# Reshaping a nanobody against a DUF222 protein

A tryptophan on one of the target's helices lay against the starting nanobody's CDR3, amid a mix of hydrophobic and charged residues. The target was a DUF222 domain-containing protein from Actinomycetes. All structures were computed, and binding changes came from a model's assessment of each interface, not from measurements.

Target sequence: MTSFAGWSAAELTALAKALHEARFAHEPNDSLVWQSPTVIDLHVAALQELERRRPRRPGSGAPSNGERWLRWRGRPEQEVVVRNLARDPELLQRCRDEGAPFVRALLRPFILEDADVDAILSQARATDRWPDGDADSDERTPAP

Starting nanobody: EVQLVESGGGLVQAGGSLRLSCVASGIDIKNDYLAWYRQPPGNERDWVATIWGDWTGYADSVKGRFTVSRDNAKNTLYLQMNSLEPEDTATYYCWDFFGRIWGQGTLVTVSS

Numbering runs sequentially along each chain, without an antibody scheme. Substitutions were always in the nanobody, and each mutant was built on and compared with the best design so far.

## K30E and T50N

The K30E/T50N mutant's predicted engagement with the target faded sharply. K30 in CDR1 had made no lasting contact, while T50 in CDR2 had rested against target P76. The more polar asparagine may have suited that proline poorly, but the mutant could not be placed reliably and neither substitution was isolated. Both were dropped.

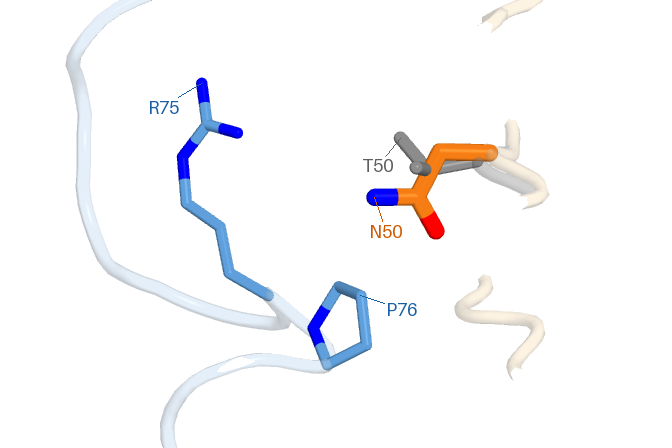
T50N overlaid on the earlier pose near R75 and P76, with the old side chain gray, the new one orange and target residues blue. Throughout, dashed lines are the polar contacts of just the one model drawn; the text counts only contacts that most of the models share.

## W55M

Judged against the starting design, W55M improved predicted binding and was kept. In CDR2, tryptophan had covered target P76 and V80, whereas methionine held only V80. Framework R45 also lost target P63. A flexible hydrophobic chain may fit beside the valine more comfortably, though the lost contacts alone did not explain the gain.

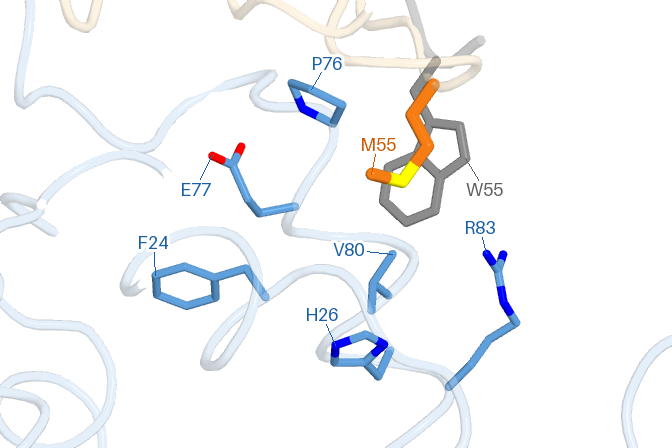
W55M near target P76, E77 and V80.

## T56K and F98D

With T56K and F98D introduced, binding was predicted to weaken greatly, and both were discarded. T56 in CDR2 had only grazed target P76, but F98 in CDR3 had lain along target A16, K17 and H20. No dependable pose emerged. Replacing a broad ring with a small charged group plausibly cost that packing, although the lysine could also have contributed.

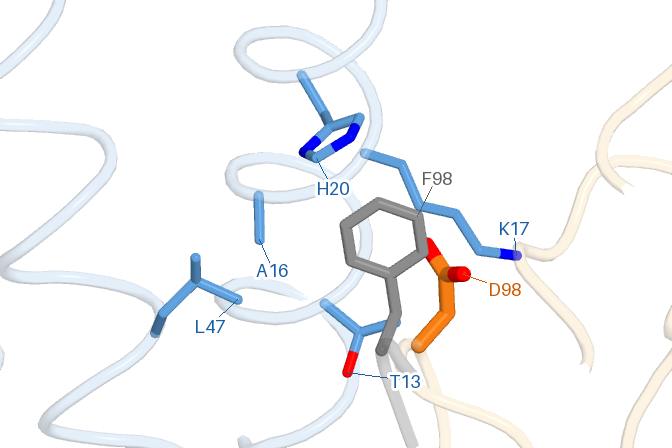
F98D overlaid on the earlier pose beside target A16, K17 and H20.

## Y33I and Y58M

Y33I with Y58M gave a much worse predicted binder and was set aside. Y33 in CDR1 had hydrogen-bonded to target R75 and E77, while Y58 in CDR2 had brushed target G74. Isoleucine's side chain cannot form such bonds, a possible reason why the model found no convincing arrangement for this pair.

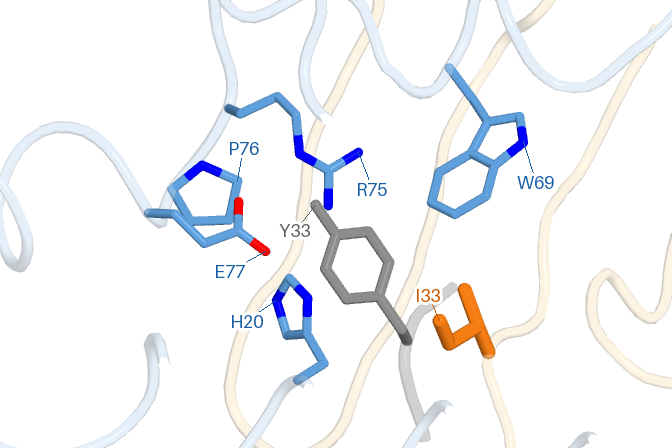
Y33I near target H20, R75 and E77.

## M55Q and R100G

The M55Q/R100G mutant's modelled engagement declined, so neither substitution stayed. Glutamine at 55 touched target P76 instead of V80. In CDR3, R100 had lain against target L50, R54 and W69 and formed a salt bridge with E51, whereas glycine barely reached R54. Either loss of hydrophobic contact could have mattered, as could the missing charge pair.

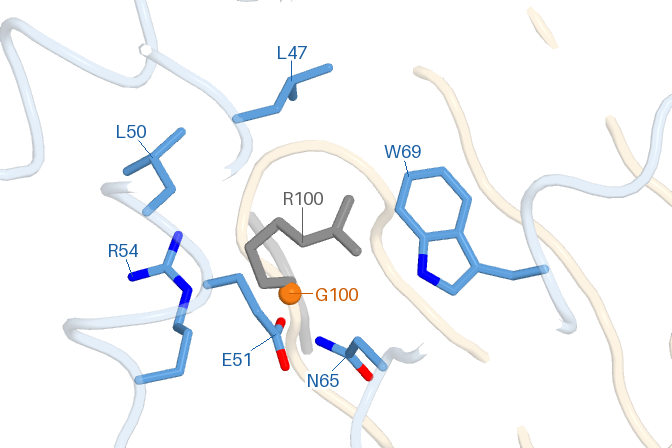
R100G near target L50, E51, R54 and W69.

## F97L

Against the best design so far, F97L diminished predicted binding and was not retained. This CDR3 phenylalanine had reached target H20, L47, W69 and F110, while leucine kept only W69. The smaller side chain probably underfilled the space, and a new backbone hydrogen bond from binder F98 to target T13 did not appear to compensate.

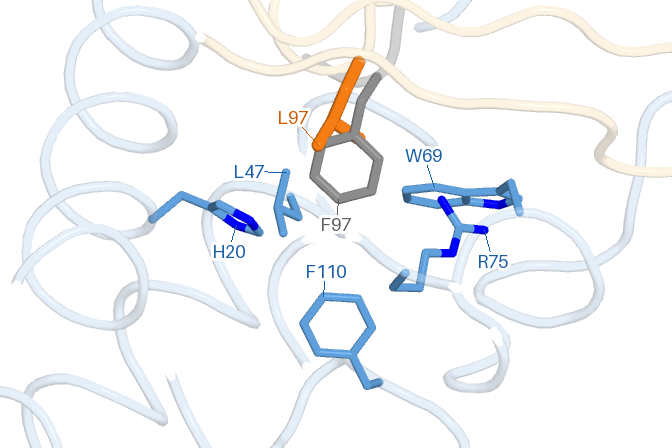
F97L among target H20, L47, W69 and F110.

## T56I and W95F

With T56I and W95F, binding was expected to stay about the same, and the pair was not adopted. Isoleucine skimmed target P76 as threonine had. In CDR3, phenylalanine preserved the contact of W95 with target W69, suggesting that a smaller aromatic ring could serve there.

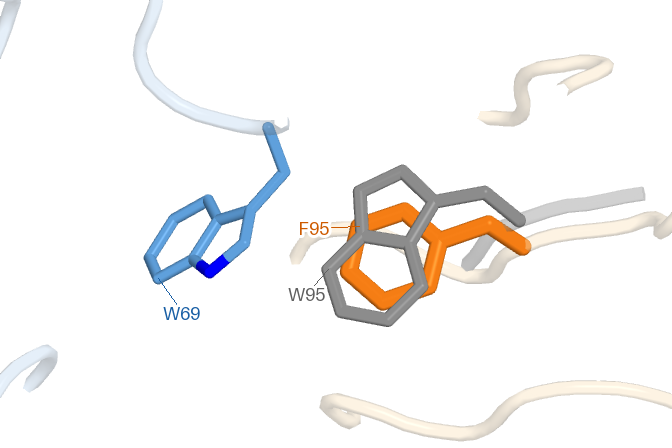
W95F beside target W69.

## F97L and R100M

F97L with R100M made a better predicted binder, and both were carried forward. Methionine gave up the E51 salt bridge and R54 contact, settling against target L47, L50, E51 and W69. L97 now met target L47 and L70. In the framework, Y37 gained hydrogen bonds to target R75 and the W69 backbone, and R45 gained one to the G61 backbone.

Because F97L alone had hurt the same parent design, R100M made the difference in this setting. Its uncharged chain probably suited the leucine-rich patch and let CDR3 sit differently. R100M was not tested without F97L.

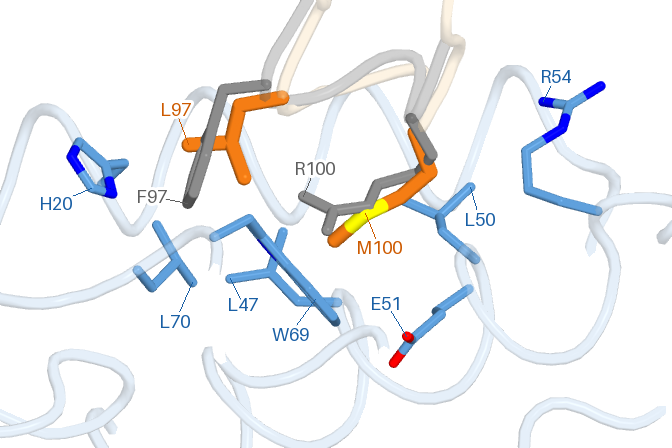
R100M and F97L near target L47, L50, E51, W69 and L70.

## D32Q and Y33R

The D32Q/Y33R mutant's computed engagement fell steeply, and it was abandoned. In CDR1, D32 had lightly touched target K17, while Y33 had lain against H20 and E77 and hydrogen-bonded to the latter. The mutant's placement was uncertain. Arginine might have paired with E77, but it lacked the ring and may have been repelled by target R75. Glutamine also removed a negative charge near K17.

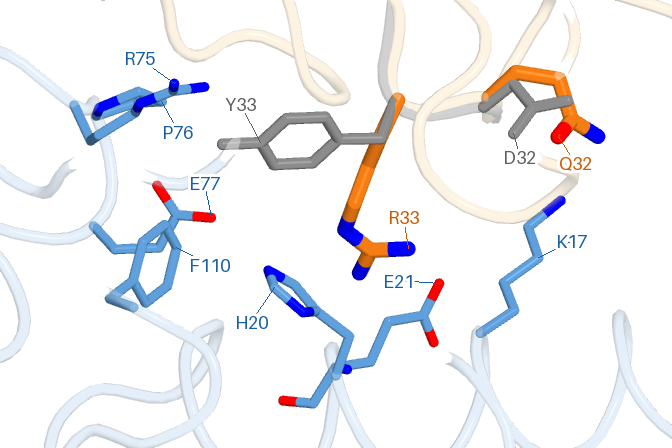
Y33R and D32Q overlaid on the earlier pose near target K17, H20, R75 and E77.

## G57F

Compared with the best design so far, G57F greatly reduced predicted binding and was dropped. This CDR2 glycine had sat just within reach of target G74 and P76. With phenylalanine, no trustworthy complex was found. The ring probably crowded that close approach or disturbed a backbone shape that needed glycine.

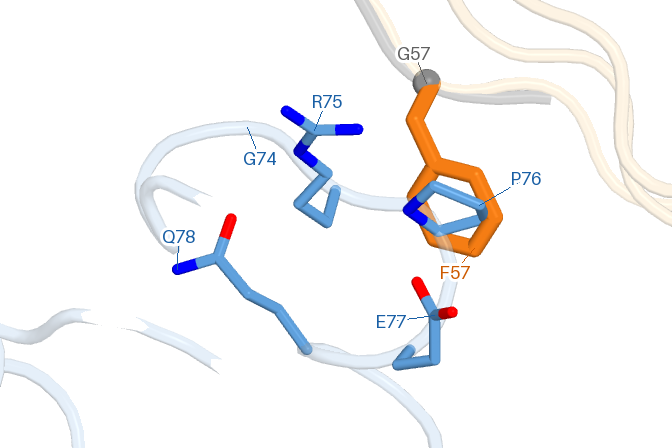
G57F overlaid on the earlier pose beside target G74 and P76.

## W95M and F98H

Once W95M and F98H were introduced, predicted binding weakened drastically, and neither was kept. W95 had leaned on target W69. F98 had covered target A16, K17 and H20, with its backbone bonded to T13. The model could not settle on a pose. Losing an aromatic ring at 95, making the ring at 98 smaller and more polar, or both may have been responsible.

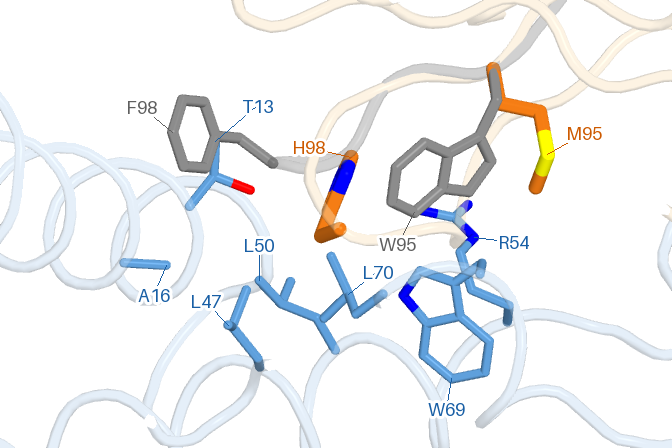
F98H and W95M overlaid on the earlier pose near target T13, A16 and W69.

## Y33Q and I101V

Y33Q with I101V yielded a far worse predicted binder and was rejected. Glutamine hydrogen-bonded to target R75 and E77 but lost tyrosine's packing against H20 and E77. In CDR3, the shorter valine lost isoleucine's contact with target R54. Binder Y37, W47 and T50 also lost interactions with R75, although M55 gained P76. Hydrogen bonding at 33 was apparently insufficient, with the caveat that I101V may have shared the blame.

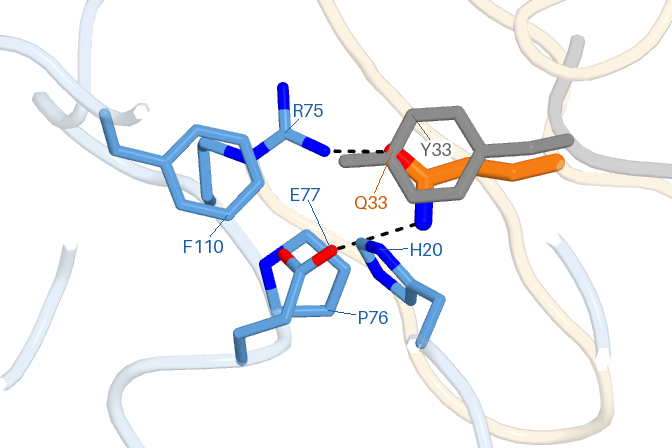
Y33Q near target H20, R75 and E77.

## N31W and W52K

The N31W/W52K mutant's predicted engagement weakened, and it went no further. W52 in CDR2 had spread across target H20, E21, F24, A25 and E77. Lysine made no persistent contact despite the nearby glutamates. In CDR1, N31W replaced a backbone hydrogen bond to target K17 with a glancing touch. A new salt bridge from binder D32 to K17, and contact between M55 and target P76, seemingly could not offset these losses.

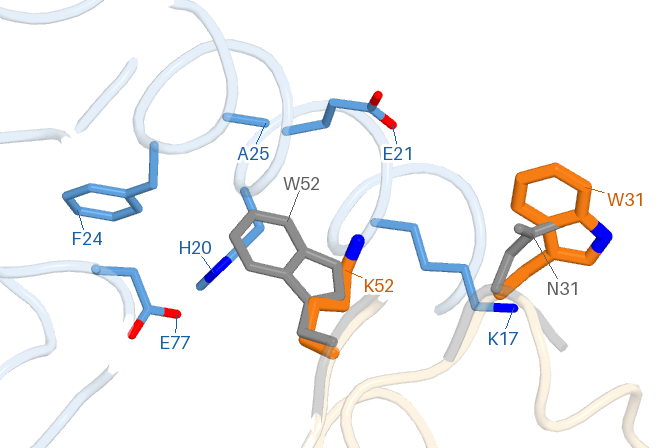
W52K and N31W near target K17, H20, E21, F24 and E77.

## W52Y and M100R

Relative to the best design so far, W52Y with M100R severely diminished predicted binding, and both were discarded. No credible pose remained. Tyrosine offered less surface for the patch around target F24, while arginine returned a charge to the site beside target L47 and L50. The latter restored the L97/R100 pairing that had fared poorly earlier, so tyrosine's own effect was unclear.

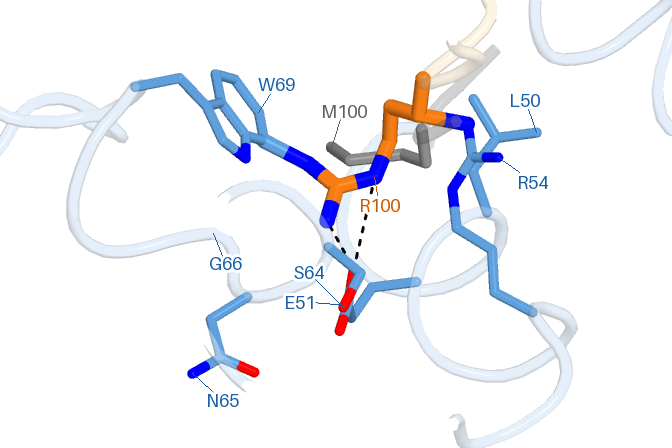
M100R near target L50, E51, R54 and W69.

## G53L and G99E

With G53L and G99E introduced, binding was predicted to improve, and both were kept. In CDR2, leucine brushed target E21 and A25, where glycine had made no regular contact. In CDR3, glutamate grazed target T13, and the glycine's backbone hydrogen bond to target R54 was lost. These faint contacts did not explain the gain. Replacing glycines may have steadied the loops, but neither substitution was tested alone.

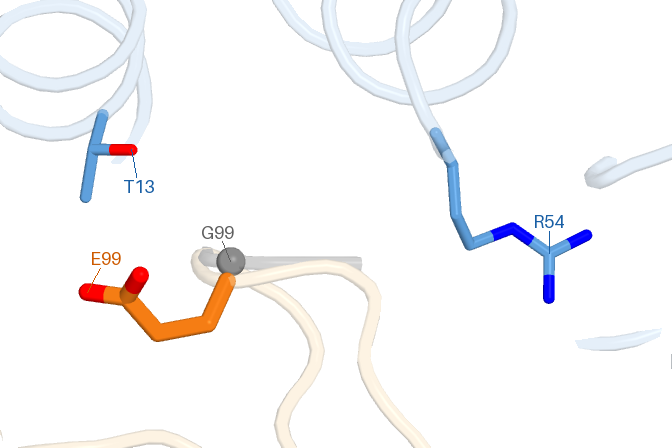
G99E near target T13 and R54.

## What this target wants from a binder

The best design overall carried G53L, W55M, F97L, G99E and R100M. It was predicted to bind far better than the start, with a confidently modelled interface.

Final nanobody: EVQLVESGGGLVQAGGSLRLSCVASGIDIKNDYLAWYRQPPGNERDWVATIWLDMTGYADSVKGRFTVSRDNAKNTLYLQMNSLEPEDTATYYCWDLFEMIWGQGTLVTVSS

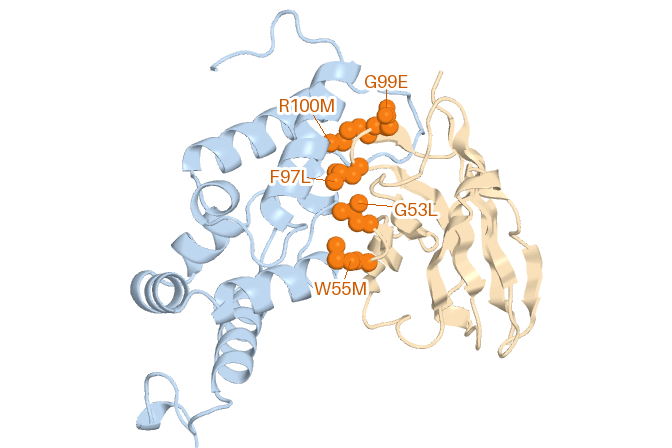
The final complex, with the target pale blue, the binder pale orange and side chains that differ from the start as orange spheres.

The predictions favored aromatic side chains at the binder's main contacts: Y33 against target H20 and E77, W52 over the F24 patch, F98 along A16, K17 and H20, and tryptophan or possibly phenylalanine at 95 against W69. Evidence for these came from paired substitutions, so their individual weights remained uncertain.

Flexible hydrophobic chains were preferred at binder position 55, beside target V80, and at 100, beside L47 and L50. Leucine at 97 was favored only alongside M100. Around this core, binder D32, E44 and D60 formed salt bridges with target K17, R68 and R73 respectively, while framework Y37, W47 and W102 added packing around target W69 and the nearby loops.

The predictions argued against bulk at binder position 57 and against trading the rings at 33, 52 or 98 for charged or more polar groups, even where an opposite charge on the target lay close by.